# Shaping an antibody Fv against a cupin domain

A threonine in a surface loop of a cupin type-2 domain-containing protein sat at the center of this site, with a glycine on one side, a valine and a proline on the other, and strands nearby. The binder was an antibody Fv. All structures here were computed, and binding effects were judged from those models rather than measured.

Target sequence: MPALDPTAVPETRGSGYPEPFRSRMGDRLKRRLGEACGLTKFGVNLVTLGSGGQSALRHWHSLEDEFVYVLAGEVVLVSDAGEQTLGAGTCAGYPAGRRDAHHFVNRGTVPAVYLEIGNRIDGDNAFYPDDDLMWCDGGDGAYGAHKDGRRYSD

Starting binder: VH: QVQLVQSGSEVKKPGASVKVSCKASGYTFTKYYLSWVRQAPGQGLEWMGWIEPVIGITKYGNNLQGRVTVTTDTSTATAYMEVRSLTSDDTAVYYCARLVSTADDTGLDVWGQGTLVTVSS VL: DVVMTQSPLSLPVTLGQPASISCRSSQSLVNSDGNTYLNWFQQRPGQSPRRLIYKASNRASGVPDRFSGSGSGTTFTLKISRVEAEDVGIYYCMQDKKVPLTFGQGTKVEIK

Modelled complex:
Amino acid sequence: MPALDPTAVPETRGSGYPEPFRSRMGDRLKRRLGEACGLTKFGVNLVTLGSGGQSALRHWHSLEDEFVYVLAGEVVLVSDAGEQTLGAGTCAGYPAGRRDAHHFVNRGTVPAVYLEIGNRIDGDNAFYPDDDLMWCDGGDGAYGAHKDGRRYSD
Amino acid sequence: QVQLVQSGSEVKKPGASVKVSCKASGYTFTKYYLSWVRQAPGQGLEWMGWIEPVIGITKYGNNLQGRVTVTTDTSTATAYMEVRSLTSDDTAVYYCARLVSTADDTGLDVWGQGTLVTVSS
Amino acid sequence: DVVMTQSPLSLPVTLGQPASISCRSSQSLVNSDGNTYLNWFQQRPGQSPRRLIYKASNRASGVPDRFSGSGSGTTFTLKISRVEAEDVGIYYCMQDKKVPLTFGQGTKVEIK
Repeated sequence: MPALDPTAVPETRGSGYPEPFRSRMGDRLKRRLGEACGLTKFGVNLVTLGSGGQSALRHWHSLEDEFVYVLAGEVVLVSDAGEQTLGAGTCAGYPAGRRDAHHFVNRGTVPAVYLEIGNRIDGDNAFYPDDDLMWCDGGDGAYGAHKDGRRYSD
Repeated sequence: QVQLVQSGSEVKKPGASVKVSCKASGYTFTKYYLSWVRQAPGQGLEWMGWIEPVIGITKYGNNLQGRVTVTTDTSTATAYMEVRSLTSDDTAVYYCARLVSTADDTGLDVWGQGTLVTVSS
Repeated sequence: DVVMTQSPLSLPVTLGQPASISCRSSQSLVNSDGNTYLNWFQQRPGQSPRRLIYKASNRASGVPDRFSGSGSGTTFTLKISRVEAEDVGIYYCMQDKKVPLTFGQGTKVEIK
């Protein structure tokens, strides 16, 4: 389908993180617009981040670029350099390999909505300076582990 | 100078509709939600709903039974609130108020002057 | 809906003396970010409401420092350290943690 009504794309809650990190994301809903359009080479998500919600754990990627464009409300960009407020009509981009760990937090009382775009590259990894989490290759895909190598959720 | 200026008072009959305008100035209209709050004579405040002016996110109070619609016109920096199927219980002063939602500041920080809507037969 | 309950509903005060208004919520107003989403407003006779306090304890710009807010969880207090004649009016608490936003019933402050 060449045109798409984003409101027709299901919202999904939750994340791919193991506990205890999954529940820390709070009120975060995604509409996977790229998948709904059949895109396979990069992701495009419409994210509604409720009051107190987080986009992800603070992180950086080895091979994947990330780009965010804020459509409504306000989020706080938390990075190694500090915090920066992003309102509607602003954006931020993080090239692959830049070790500036980042995420977005809604510290307001109303929903914030942003478009999240990132490429999908085999062998990419994410790194979390604040959390005891790393991704290990399990043969059939990555799994979450403690930084000493012990697997979560076993 | 952040300012919200509302349309003038109105007298309506039961069963009619009313549409109140709220003109914003002194700030970037598209960066803030806007709320509507009403106050019946001698009564407290009741939140009616809010709107995000760009993509149209709305929420409404439960007591309004689907009779309220809020809208915006970003080209004129104006919000509108319509109440349909009016009864005498809808007689109130209707306020618009800017909703601030930042890490440093939250709440209904700037209020319009209010619009008296009187519903009488 | 989060129910907000104020006490007292009527508060006669003496000029120059402290005054205190309580507000209780039916649910915790502490969000996952650790902030507490409770506001206080003043409505002078014939005027629109004016925000005094946000996030339980932060004074809004231009609000005199004789006004202070405190509390967390479900119990909150607005204090006026020394009441002035201009403080006459109705005071409302409001929660903005959950939709729908809800107000307390109001506390009418009058000079004795």

Numbering runs sequentially along each chain. Binder residues are called heavy or light, and target residues are marked as such.

In the starting model, heavy Y33 and W50 lay against target V110 and P111, while heavy S101 hydrogen-bonded to the backbone of target T109 and V110. Light Y37 and D96 also met that central threonine, target T109. The starting design served as the first lead.

## Step 1: heavy A103T and light D96L

With heavy A103T and light D96L, predicted association deteriorated sharply. Heavy A103, in CDR-H3, had rested against target R107, and light D96, in CDR-L3, against target T109. The variant could not be placed reliably on the target. Leucine may have been a poor partner for the threonine hydroxyl, but the two swaps could not be judged separately.

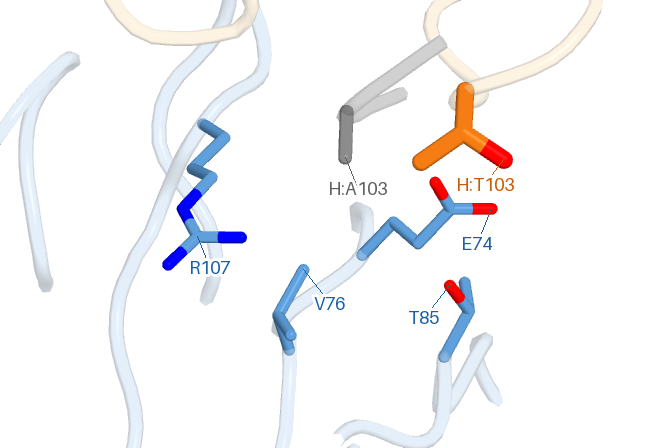
Heavy A103T near target E74, V76, T85 and R107, with the old side chain gray, the new one orange and the target blue. Each close-up shows one of several predicted models, with close polar atoms joined by dashes; the text follows the consensus of the predictions, so the two can differ.

## Step 2: heavy W50N/S101A

The binder with heavy W50N/S101A was a far weaker predicted hit than the current lead, with no dependable binding geometry. One swap removed the broad CDR-H2 ring covering target V110 and P111. The other removed the hydroxyl from a CDR-H3 residue that bonded to the target backbone. Either loss could have mattered.

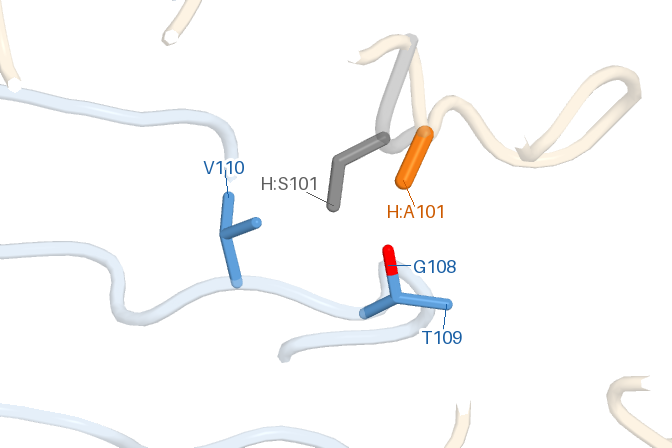
Heavy S101A, laid onto the earlier design's pose, beside target G108, T109 and V110.

## Step 3: light Y37F/D96E

The binder was altered by light Y37F/D96E, and its modelled grip tightened greatly. In CDR-L1, light F37 gave up the tyrosine's hydrogen bond to the target R107 backbone but stayed against target T109. The longer light E96 added a hydrogen bond to that threonine, while heavy S101 lost its packing on target G108.

A hydrogen bond could evidently be lost in an edit that helped overall, perhaps because burying a hydroxyl also costs it its water. Both swaps were carried forward.

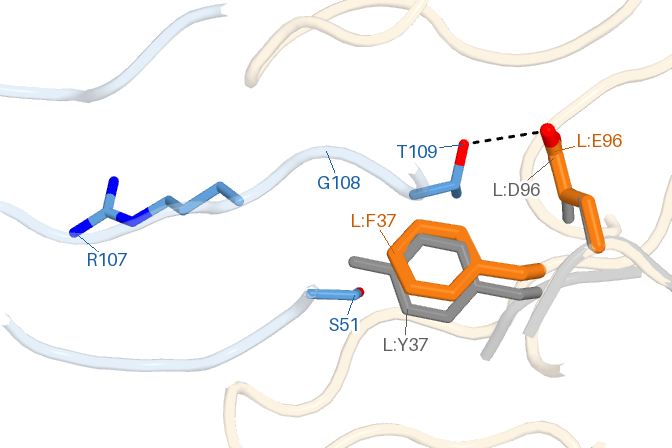
Light Y37F/D96E with target S51, R107, G108 and T109.

## Step 4: heavy T102M and light F37Y

Heavy T102M with light F37Y likely disfavored complex formation strongly. Heavy T102 had touched target E74, and light F37 target T109, but the variant found no convincing placement. The starting design had bound in the model with this tyrosine, so the bulkier methionine was also a suspect.

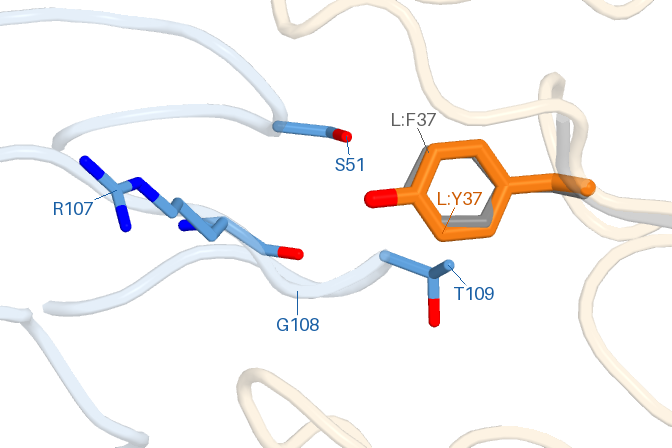
Light F37Y, laid onto the earlier design's pose, near target S51, R107, G108 and T109.

## Step 5: heavy S101G and light F37L

With heavy S101G and light F37L, association seemed to deteriorate in the model. The glycine made a backbone-to-backbone hydrogen bond with target T109 but lost the serine's bond and packing with target V110. Light L37 still met target T109.

Elsewhere, light D33 gained contact with target R107, while heavy I55 left target A72 and heavy T106 left target T109. The smaller side chains probably held the loop less snugly.

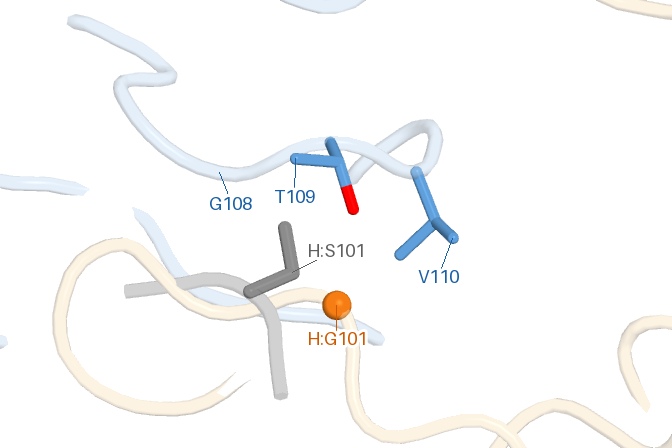
Heavy S101G beside target G108, T109 and V110.

## Step 6: heavy S101H and light F37T/E96S

The binder with heavy S101H and light F37T/E96S came out as a much weaker predicted hit. All three original residues had engaged target T109, and without them no trustworthy complex emerged. Histidine may have crowded the target backbone, while the shorter light side chains may have fallen short of the threonine.

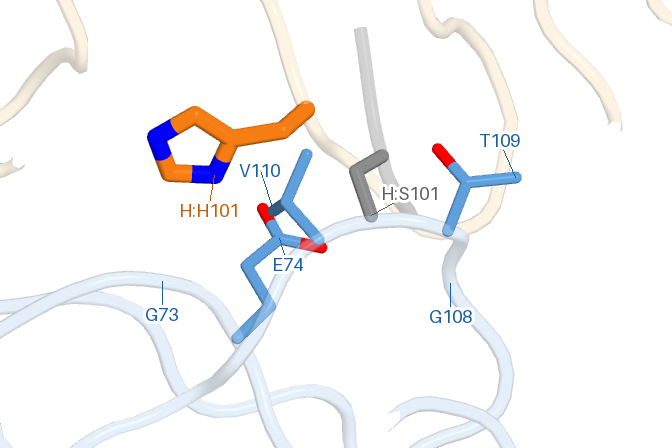
Heavy S101H among target G73, E74, G108, T109 and V110.

## Step 7: heavy Y33K/S101N

Heavy Y33K/S101N loosened the computed grip severely, leaving the binder's position uncertain. Heavy Y33, in CDR-H1, had both covered target V110 and P111 and hydrogen-bonded to the proline's backbone. A flexible, charged lysine would be a poor substitute on that nonpolar patch, and asparagine may not have fitted the serine's space.

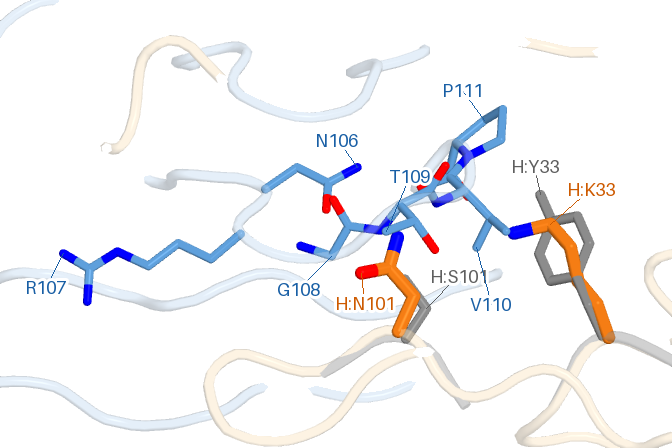
Heavy Y33K/S101N, laid onto the earlier design's pose, along target N106 to P111.

## Step 8: heavy V100I/S101T

Heavy V100I/S101T was predicted to disfavor complex formation heavily, and no reliable arrangement was found. Heavy V100 had only grazed target T109, whereas heavy S101 bonded to the loop's backbone. Threonine retained a hydroxyl, so the result suggested that this region had little room for extra carbons, whichever swap was responsible.

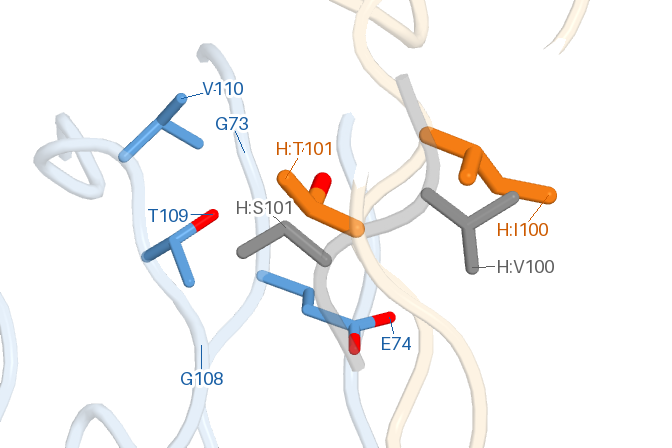
Heavy V100I/S101T near target G73, E74, G108, T109 and V110.

## Step 9: heavy T102G/A103R/T106N

With heavy T102G/A103R/T106N, predicted association improved. Where the alanine had only met target R107, heavy R103 lay across target V76 and T85, formed a salt bridge with target E83, and used its backbone to hydrogen-bond to target E74. Arginine suits such a strand surface because its long stem can pack while its charged tip reaches an acid.

Heavy G102 and N106 touched the target more lightly than the threonines had, and heavy I55 picked up target L71. The arginine offered the clearest explanation, although it was not tested alone. All three swaps joined the current lead.

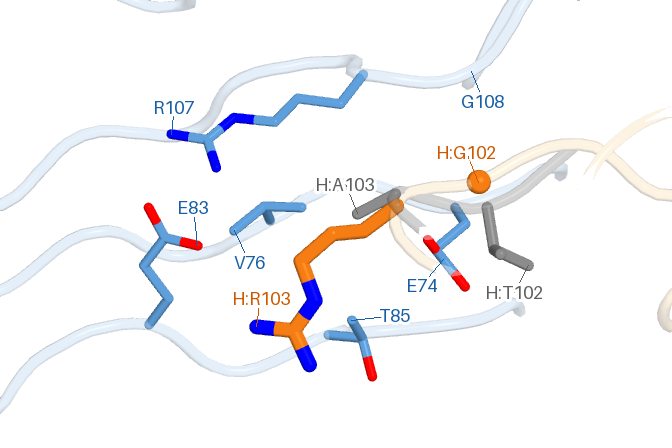
Heavy T102G/A103R with target E74, V76, E83, T85, R107 and G108.

## Step 10: heavy D104Q and light N31Y

The binder with heavy D104Q and light N31Y was a far weaker hit in prediction and could not be positioned with confidence. In the current lead, heavy D104 only brushed target T85 and light N31 had no consistent partner. Those contacts did not explain so large a loss.

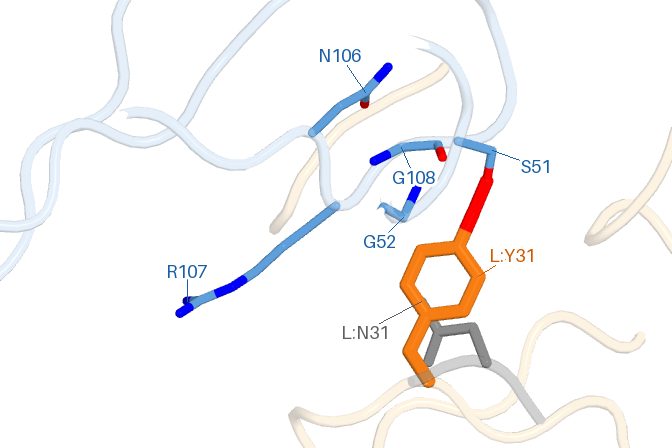
Light N31Y near target S51, G52, N106, R107 and G108.

## Step 11: heavy R103L/N106S

The binder was altered by heavy R103L/N106S, and its expected grip loosened greatly. Leucine merely skimmed target E74 and T85, losing the salt bridge, the backbone hydrogen bond and the close packing. Heavy S106 made no lasting contact, and heavy S101 lost its bond to target V110. A nonpolar side chain apparently could not stand in for arginine's reach and charge.

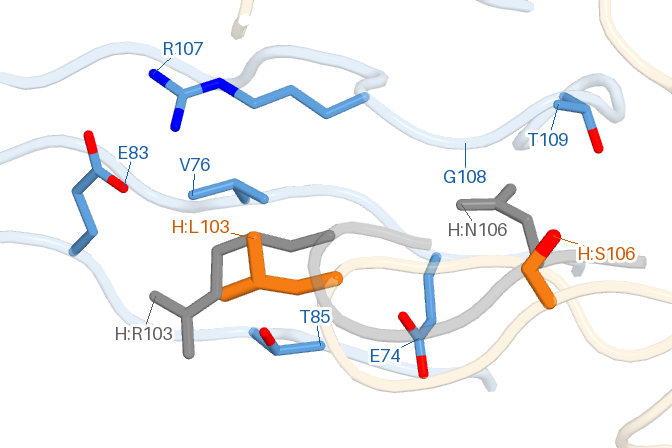
Heavy R103L/N106S with target E74, V76, E83, T85 and R107 to T109.

## Step 12: heavy R103H/D104H

Heavy R103H/D104H likely disfavored complex formation. Heavy H103 kept the backbone bond to target E74 and the packing on target V76 and T85, and it also touched and hydrogen-bonded to target R107. However, the salt bridge to target E83 was gone. Heavy H104 remained marginal near target T85, and heavy W50 lost target P111.

Retained packing may explain why the decline was smaller than with leucine, while the missing charge pair may explain why it occurred at all.

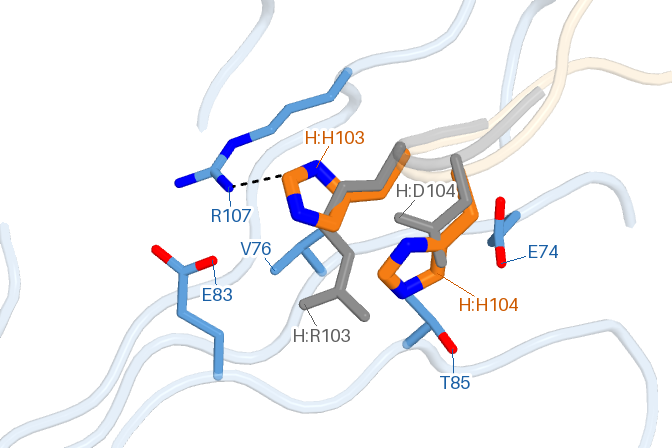
Heavy R103H/D104H with target E74, V76, E83, T85 and R107.

## Step 13: heavy T58I and light E96D

With heavy T58I and light E96D, modelled association improved. By this stage light E96 only packed against target T109. The restored aspartate packed there too and added hydrogen bonds, including through its own backbone. Heavy N106 now also bonded to target T109, and heavy W50 shifted from target P111 to T109, while heavy I55 lost target L71.

Heavy position 58, in CDR-H2, had no stable target contact before or after, so its role was unclear. The preferred acid length at light 96 seemed to depend on its surroundings. Both swaps were kept.

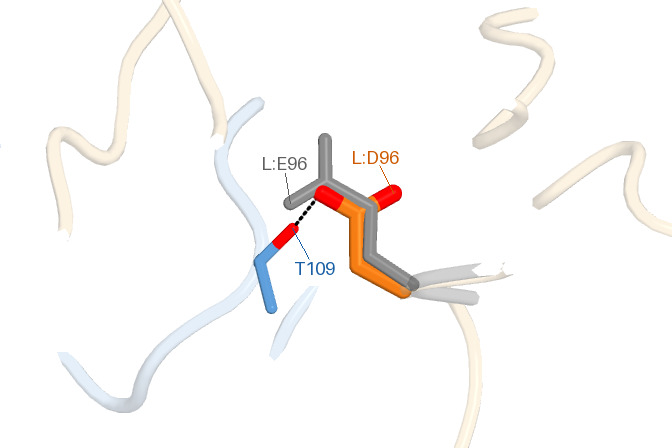
Light E96D beside target T109.

## Step 14: heavy G102H and light N31E

The binder with heavy G102H and light N31E was a much weaker predicted hit. Histidine pressed against target E74 and T85, which was more contact than glycine had made, but heavy R103 lost its own hold on target T85. Light E31 dropped the hydrogen bond that the asparagine was by then making to target S51.

Light S32 and K55 also lost their bonds to the backbone of target G52 and R107, respectively, although heavy W50 regained target P111. The new packing seemed to come at the expense of established contacts.

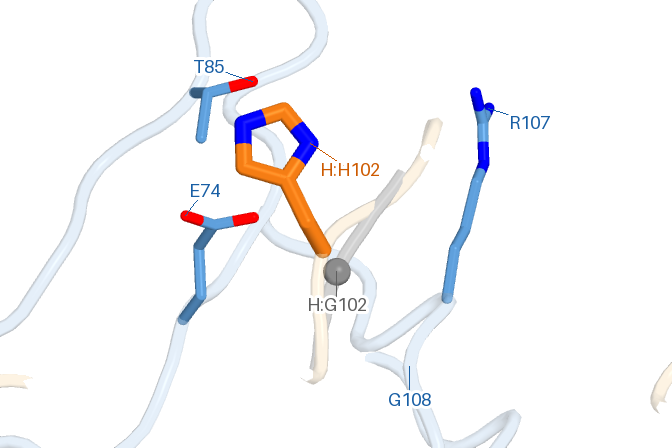
Heavy G102H with target E74, T85, R107 and G108.

## Step 15: heavy I55Y/S101I/R103N

Heavy I55Y/S101I/R103N slackened the predicted grip drastically, and no credible complex remained. The swaps replaced the isoleucine lying on target A72 and V113, the serine bonded to the loop backbone, and the arginine paired with target E83. Any of these changes could have contributed.

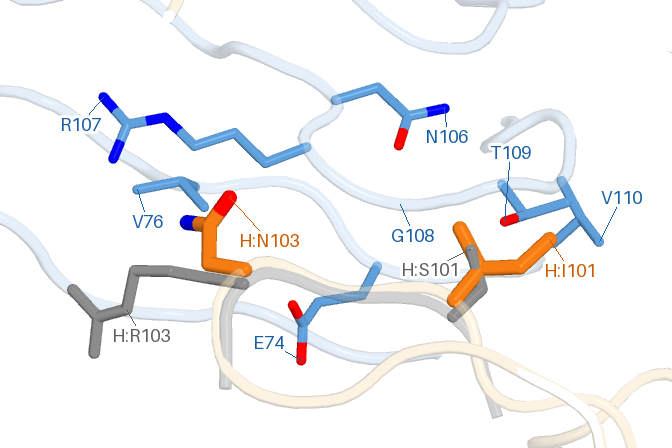
Heavy S101I/R103N, laid onto the earlier design's pose, near target E74, V76 and N106 to V110.

## The final design

The best design came from step 13. It carried heavy T58I/T102G/A103R/T106N and light Y37F, with light 96 back at aspartate. It was predicted to bind far better than the start, and its interface was modelled with confidence.

Final binder: VH: QVQLVQSGSEVKKPGASVKVSCKASGYTFTKYYLSWVRQAPGQGLEWMGWIEPVIGIIKYGNNLQGRVTVTTDTSTATAYMEVRSLTSDDTAVYYCARLVSGRDDNGLDVWGQGTLVTVSS VL: DVVMTQSPLSLPVTLGQPASISCRSSQSLVNSDGNTFLNWFQQRPGQSPRRLIYKASNRASGVPDRFSGSGSGTTFTLKISRVEAEDVGIYYCMQDKKVPLTFGQGTKVEIK

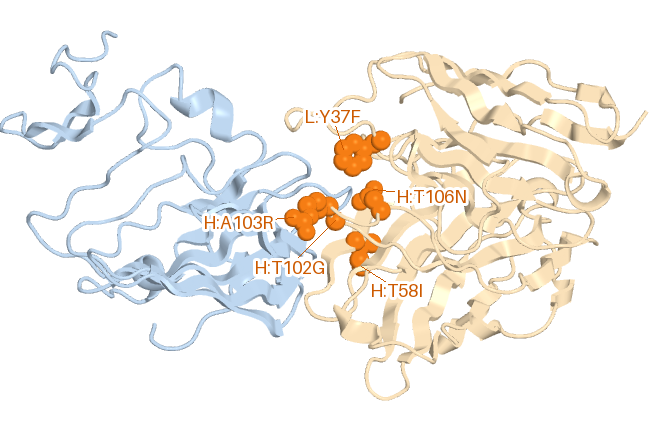
The final complex, with the target pale blue, the binder pale orange and the side chains that differ from the start as orange spheres.

## What this target wants from a binder

The predictions favored enclosing target T109 with compact polar groups and aromatic rings: an acid at light 96, finally aspartate, along with heavy N106, light F37 and heavy W50. Heavy S101 bonded to the loop's backbone, and every variant that replaced it fared worse, though always alongside other swaps.

Beyond the threonine, the models favored aromatic heavy Y33 over target V110 and P111, nonpolar heavy I55 against target A72 and V113, and long, positive heavy R103 reaching target E83. Light N31, S32 and K55 supplied hydrogen bonds at the rim.

The predictions argued against added bulk at heavy 100 to 102, stripping the rings from around the loop, and giving up the arginine's charge. Because swaps always came in groups, these preferences were inferences from combinations.